A binder at this site on a bacterial YbaB/EbfC family DNA-binding protein faced a mixed chemical problem: an exposed strand edge offered backbone hydrogen bonds, while the surrounding surface interspersed hydrophobic side chains with charges of both signs. All structures and binding effects described here, however plausible, were computed rather than measured.

Target sequence: MELRKEAKNIQAKLKKIHIEASDDNNNVKITMDAEQKVLKVEILQEVAKEQMESALVDAMNKAIKKSQEIAAENMKGILGDLSAGM

Starting antibody Fv: VH: QVQLQESGPGLVKPSETLSLTCTVSGGSISSSEYNWGWIRQPPGKGLEWIGSILYFGETKYNPSLKSRVTISVDTSKNQFSLKMNSMTAADTAVYYCAREALIRVKDYLIDDDPLFDYWGQGTLVTVSS VL: QSALTQPPSVSGAPGQRVAISCTGSSANIGAGNYVHWYQQLPRTAPKLLIYGNKPSSSGVPDRFSGSQSGTSASLVITGLQPEDEADYFCQSVDSSLDAGVFGTGTKVTVL

Predicted structure:
Amino acid sequence: MELRKEAKNIQAKLKKIHIEASDDNNNVKITMDAEQKVLKVEILQEVAKEQMESALVDAMNKAIKKSQEIAAENMKGILGDLSAGM
Amino acid sequence: QVQLQESGPGLVKPSETLSLTCTVSGGSISSSEYNWGWIRQPPGKGLEWIGSILYFGETKYNPSLKSRVTISVDTSKNQFSLKMNSMTAADTAVYYCAREALIRVKDYLIDDDPLFDYWGQGTLVTVSS
Amino acid sequence: QSALTQPPSVSGAPGQRVAISCTGSSANIGAGNYVHWYQQLPRTAPKLLIYGNKPSSSGVPDRFSGSQSGTSASLVITGLQPEDEADYFCQSVDSSLDAGVFGTGTKVTVL
Repeated sequence: MELRKEAKNIQAKLKKIHIEASDDNNNVKITMDAEQKVLKVEILQEVAKEQMESALVDAMNKAIKKSQEIAAENMKGILGDLSAGM
Repeated sequence: QVQLQESGPGLVKPSETLSLTCTVSGGSISSSEYNWGWIRQPPGKGLEWIGSILYFGETKYNPSLKSRVTISVDTSKNQFSLKMNSMTAADTAVYYCAREALIRVKDYLIDDDPLFDYWGQGTLVTVSS
Repeated sequence: QSALTQPPSVSGAPGQRVAISCTGSSANIGAGNYVHWYQQLPRTAPKLLIYGNKPSSSGVPDRFSGSQSGTSASLVITGLQPEDEADYFCQSVDSSLDAGVFGTGTKVTVL
């Protein structure tokens, strides 16, 4: 199973990539790996509860989007290699 | 600019527990750019990584030592600590704390590569009855 | 935990070139993992000298260089100076252990 082995290697690589994202107003910073495990949440500014809840949603969604982009870029390498027919 | 200083007993009896603390100054132990590690060196011999505490609170240990080692952090004192149980004469060494840098690429950090960029001066721990 | 193998000692006269080998396996250097080098002057803590094949800071003399190929790496000192007399350790990640492993160490003696 060459595809299964290669996908497992990419998974291991993604766990080593750490993504940082903040909300638009820089109230919070989320760090996650490229497999979307949240590693750290940093409160950067003390703001009202509703403002912090919104900031967290914003930062988390940005981090998830970045993780999806990185995962997609790494999967393109696998598909490209298979297309070459080696 | 960042400085690390080990503190703790220089003499430990066989079978007892070693407890060391590393105090970090000139930088925050909570920074997401750094992990924090313990490395030891028996007199006249090479370096052995003991373990690290990662910036997000998880620990990694040398598999050969894992059963006897605990690393913890106290962010309020800007310190991290090593406990090693069941000490024997073979554990006599200079113990170093060190900062482990992650590699920044744009807004990513790569935690694939343990790179110890700042070290404490080391503290000799002798295990003797 | 496995160690990377280094010669116990190398020596050279001032101005000469010395090379320090660091031999690993397919699980560490052979997996494409970078090799780092530390310098330990007598009775001091190790200091990061080379990360990958690049100096760790602008204070590292350009006579130090690192390279790696296959399962091995090399630290080269050109124009050897008396202050280069120290122990040198290589380090790499071992992918099978998910852990950093150090080399056995090499003492450089300046004659």

Residues are numbered sequentially along each chain, not by an antibody scheme. Initially, VH CDR-H3 paired with the target backbone at K16 and H18, CDR-H2 lay against target H18, T31, L39 and K40, and salt bridges reached target K16, E20, K37 and K66.

## Mutant 1: VH L109I/VL D98T

VH L109 in CDR-H3 paired with the backbone of target H18, and VL D98 in CDR-L3 formed a salt bridge with target K16. Predicted affinity was essentially unchanged, so the starting design was retained. Isoleucine preserved the pairing and packed against target H18 and E20, while threonine made no steady contact. Gain and loss may have cancelled.

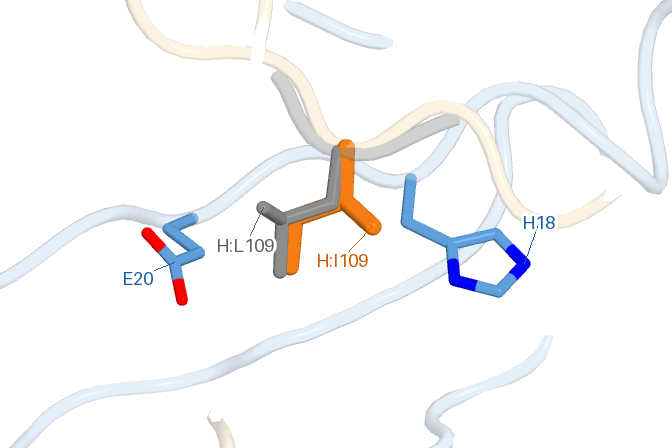
VH L109I beside target H18 and E20, with the old side chain gray, the new one orange and target residues blue. Here and below, any dashes link polar atoms that lie close in one sampled model; some don't hold up in repeat predictions, and the text doesn't count them.

## Mutant 2: VH Y108I

VH Y108 in CDR-H3 rested on target I17 and I70. The mutation increased predicted affinity and was carried forward. Isoleucine kept only the I70 contact, suggesting that a compact aliphatic group fitted this hydrophobic patch better than a bulky phenol.

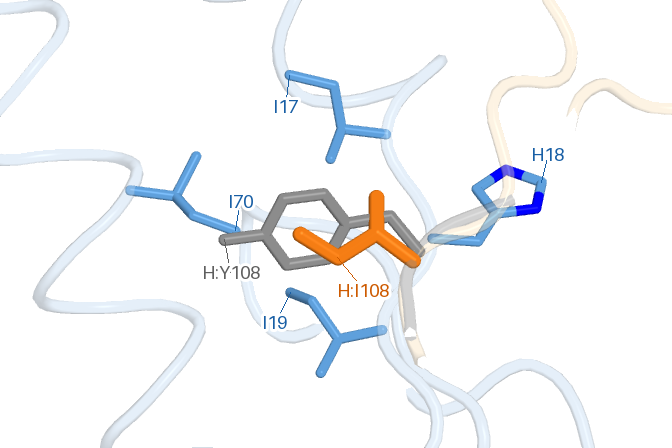
VH Y108I with target I17, H18, I19 and I70.

## Mutant 3: VH R104Y/D112W

In CDR-H3, VH R104 formed a salt bridge with target E20, and VH D112 lay against target K16. Predicted affinity fell sharply relative to the best design so far, and no reliable binding pose emerged. Replacing complementary charges with large rings was a plausible cause, although the mutations were not separated here.

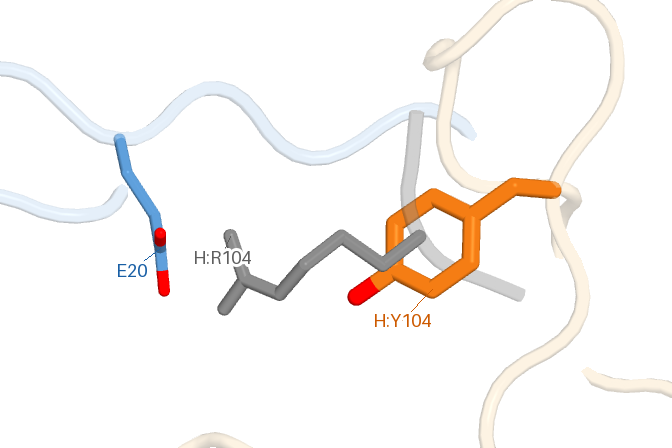
VH R104Y near target E20, with the mutant laid onto the earlier pose.

## Mutant 4: VH Y55F

VH Y55 in CDR-H2 hydrogen-bonded to target H18, packed on H18 and T31, and made a backbone hydrogen bond with K40. Removing its hydroxyl decreased predicted affinity. Phenylalanine packed against target H18, T31, L39 and K40 but lost the hydrogen bonds, for which broader packing apparently could not compensate.

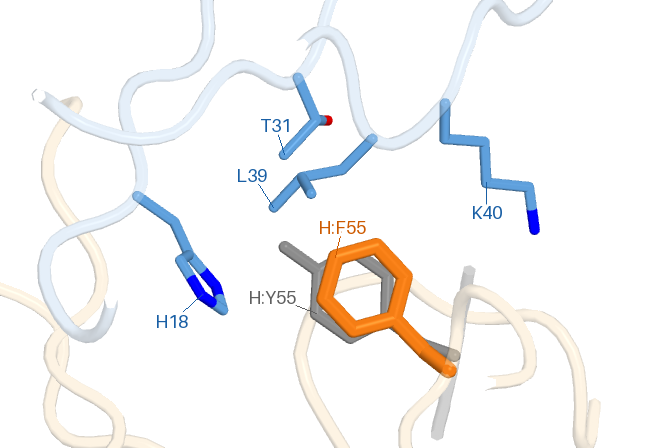
VH Y55F with target H18, T31, L39 and K40.

## Mutant 5: VH Y55H

Histidine next replaced the same tyrosine beside target H18, T31 and K40. Predicted affinity again declined. The smaller ring still bonded to and packed on H18 but lost T31 and K40, so the site probably needed tyrosine's reach as well as its polarity.

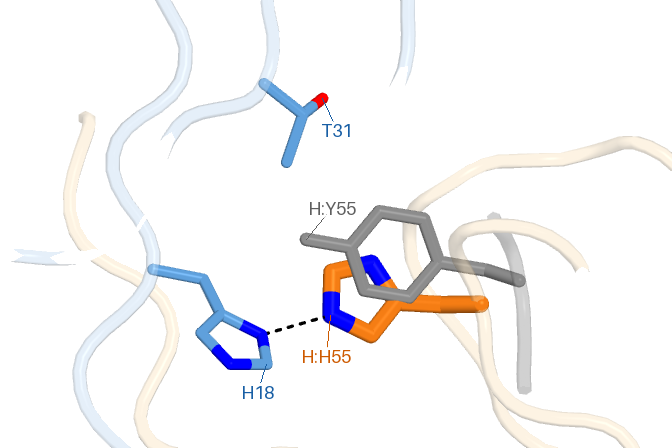
VH Y55H near target H18 and T31, with the old binder laid onto the new pose.

## Mutant 6: VH D113N

VH D113 in CDR-H3 had no steady contact with the target. Predicted affinity rose, making this the best design so far. Asparagine made no lasting contact either, so the interface did not explain the gain. Removing a charge beside VH D111 and D112 may have eased repulsion within the loop.

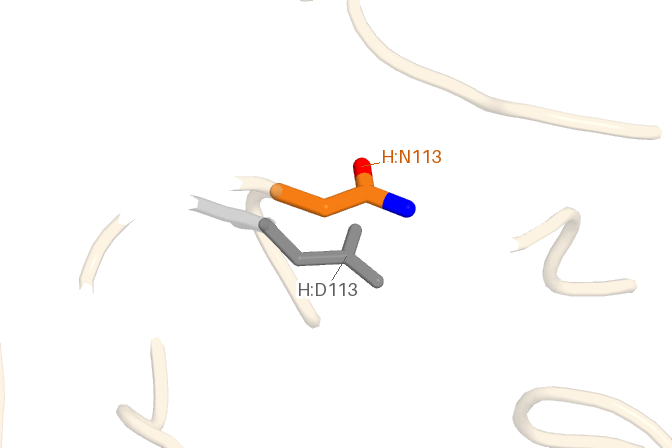
VH D113N, with no target residue close enough to draw.

## Mutant 7: VH I108V/D111N

VH I108 packed on target I70, while VH D111 paired with the backbone of target K16 and touched H18. A large decrease in predicted affinity followed. Asparagine kept the aspartate's contacts, but the shorter valine only grazed the hydrophobic patch. Poorer packing was a likely contributor, though the lost charge could also have mattered.

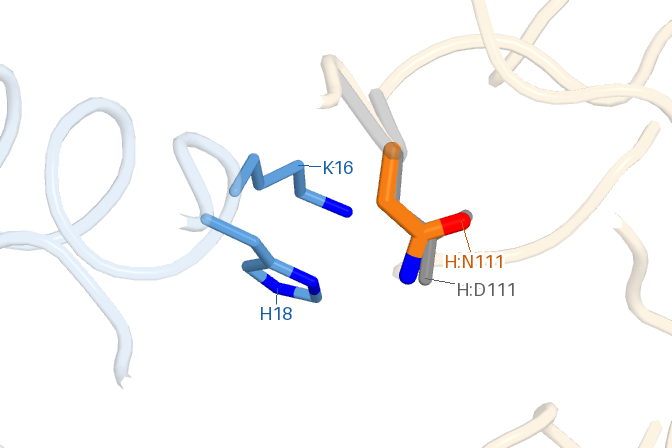
VH D111N with target K16 and H18.

## Mutant 8: VH F56D

VH F56 in CDR-H2 covered target H18 and L39. With aspartate there, predicted affinity dropped steeply and the complex could not be modelled with confidence. A small, charged group was presumably ill suited to covering a leucine.

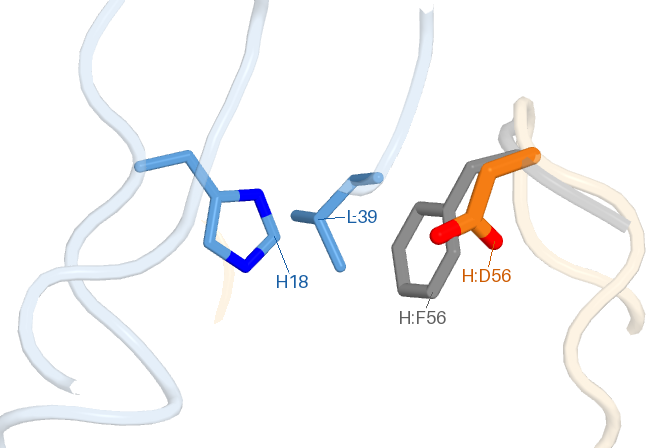
VH F56D near target H18 and L39, with the mutant laid onto the earlier pose.

## Mutant 9: VH L109N

Besides pairing with target H18, VH L109 now packed against target E20. The mutation lowered predicted affinity. Asparagine retained the backbone bond and exchanged the packing for a hydrogen bond to E20. Such an exposed bond competes with water and may have been worth less than nonpolar contact.

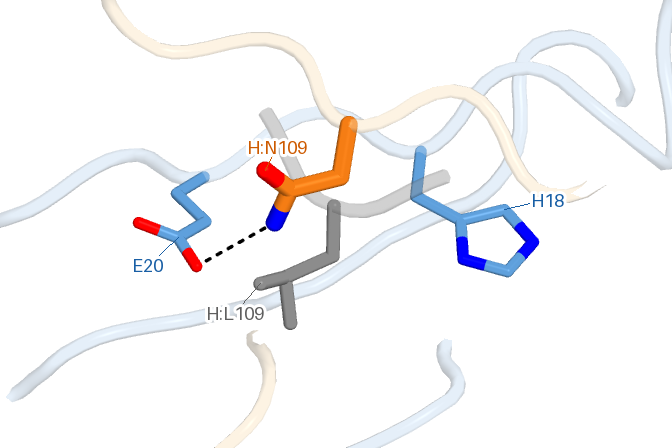
VH L109N with target H18 and E20.

## Mutant 10: VH E33D/A101P

Neither VH E33 in CDR-H1 nor VH A101 in CDR-H3 touched the target steadily. Together, the mutations raised predicted affinity, and both were kept. The new residues also stayed clear of the interface, leaving the gain unexplained by contacts. Proline might have stiffened the loop, but its effect was not isolated.

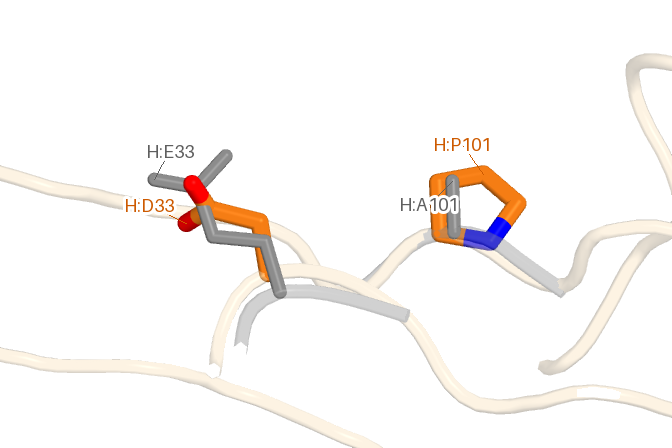
VH E33D/A101P, with no target residue close enough to draw.

## Mutant 11: VH F56L/L109M

VH F56 lay on target H18 and L39, while VH L109 paired with H18 and packed on H18 and E20. Predicted affinity decreased greatly, leaving no trustworthy pose. Both replacements were hydrophobic, so shape probably mattered. Loss of the aromatic ring would fit the F56D result, but methionine could have shared responsibility.

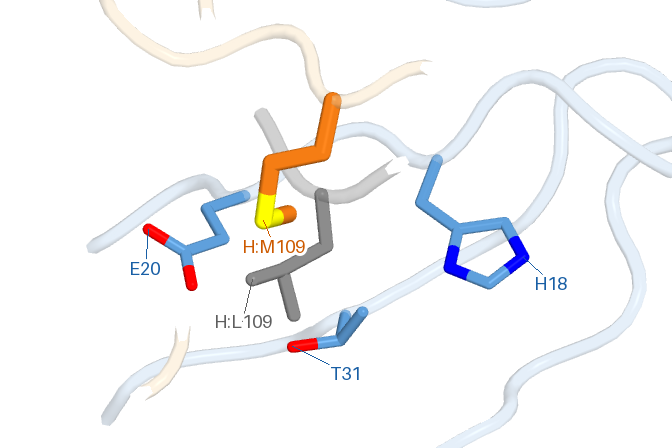
VH L109M with target H18, E20 and T31.

## Mutant 12: VH R104T

This mutation changed only the arginine that bridged to target E20. The result was a severe fall in predicted affinity, without a dependable pose. Threonine lacks arginine's length and charge, so this result, like mutant 3, suggested that the salt bridge anchored CDR-H3.

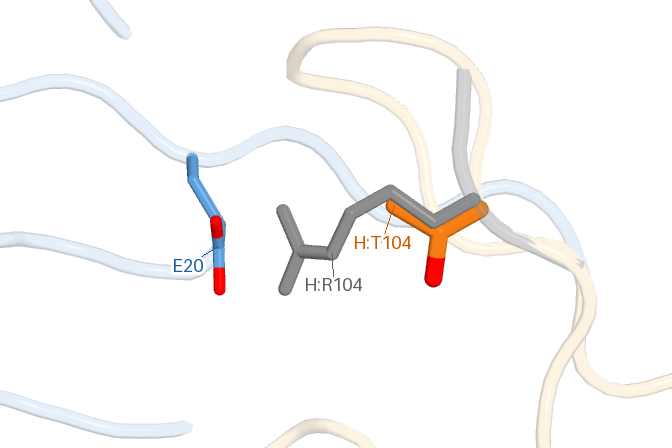
VH R104T near target E20.

## Mutant 13: VH Y55R

VH Y55 still hydrogen-bonded to target H18 and packed on H18 and T31. Arginine reduced predicted affinity markedly. It held on to H18 and bridged to target E20, but left T31. Elsewhere, VH S30 lost target K40, VH E58 lost target K37, and VH D33 approached the like-charged E20. The new salt bridge apparently came at the expense of the surrounding interface.

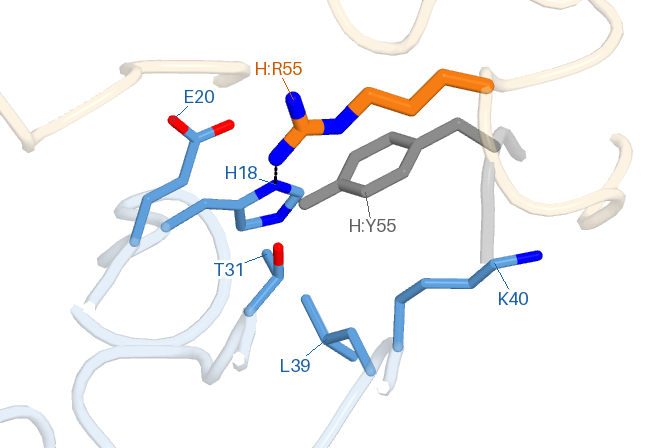
VH Y55R with target H18, E20, T31, L39 and K40.

## Mutant 14: VH S32Q/D107H

VH S32 in CDR-H1 only brushed target E20, K40 and E42. VH D107 in CDR-H3 packed on target E20, paired with its backbone and formed a salt bridge with K66. Predicted affinity went down. Glutamine gained hydrogen bonds to target E20 and T31, while histidine kept the E20 contacts but lost K66. That loss may have outweighed the gains.

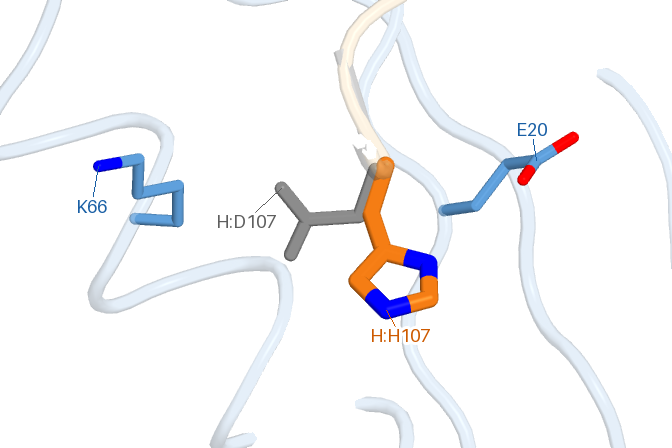
VH D107H with target E20 and K66.

## Mutant 15: VH R104H/D107W

VH R104 and D107 supplied the salt bridges to target E20 and K66, respectively. Replacing both caused a large decrease in predicted affinity. Histidine scarcely reached E20, while tryptophan kept the backbone pairing and packed on target I19, K66 and I70. Added hydrophobic contact seemingly could not replace the charge pairs.

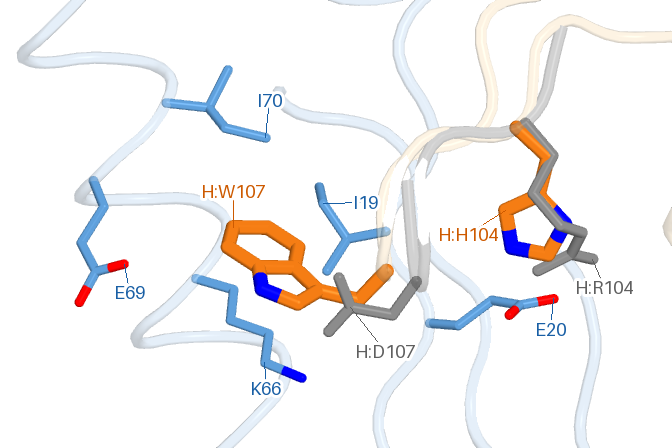
VH R104H/D107W with target I19, E20, K66, E69 and I70.

## Mutant 16: VH I110R/VL G100S

VH I110 in CDR-H3 made only glancing contact with target K16, and VL G100 in CDR-L3 had no steady partner. Predicted affinity increased, and both mutations were retained. Arginine packed on target I17, perhaps through its aliphatic stem, while serine stayed off the target. Neither could be credited alone.

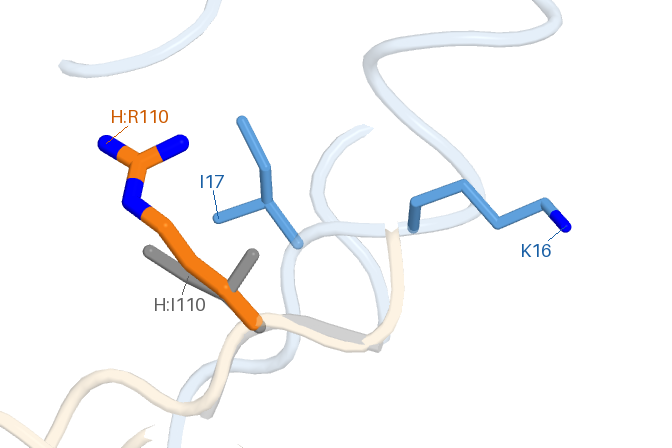
VH I110R with target K16 and I17.

## What the target favored

Mutant 16 was the best design overall, combining VH E33D/A101P/Y108I/I110R/D113N with VL G100S. Its interface was modelled confidently, and its predicted affinity far exceeded that of the starting design.

Final sequence: VH: QVQLQESGPGLVKPSETLSLTCTVSGGSISSSDYNWGWIRQPPGKGLEWIGSILYFGETKYNPSLKSRVTISVDTSKNQFSLKMNSMTAADTAVYYCAREPLIRVKDILRDDNPLFDYWGQGTLVTVSS VL: QSALTQPPSVSGAPGQRVAISCTGSSANIGAGNYVHWYQQLPRTAPKLLIYGNKPSSSGVPDRFSGSQSGTSASLVITGLQPEDEADYFCQSVDSSLDASVFGTGTKVTVL

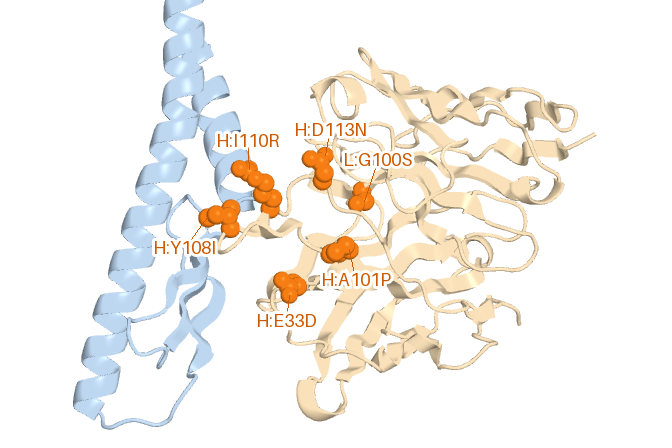
The final complex, with the target pale blue, the binder pale orange and the mutated side chains as orange spheres.

The predictions favored a CDR-H3 that paired through VH D107, L109 and D111 with the target backbone at E20, H18 and K16. They favored arginine at VH 104 opposite target E20 and, less conclusively, aspartate at VH 107 opposite K66. Isoleucine suited VH 108, which finally rested on target I19, and leucine or possibly isoleucine suited VH 109. In CDR-H2, tyrosine at VH 55 combined packing with a hydrogen bond to target H18, while phenylalanine at VH 56 covered L39. VH E58 and VL D98 added salt bridges to target K37 and K16.

The predictions argued against removing the positive charge at VH 104, placing small polar groups at VH 56 or 109, and trading tyrosine's fit at VH 55 for extra packing or a new salt bridge.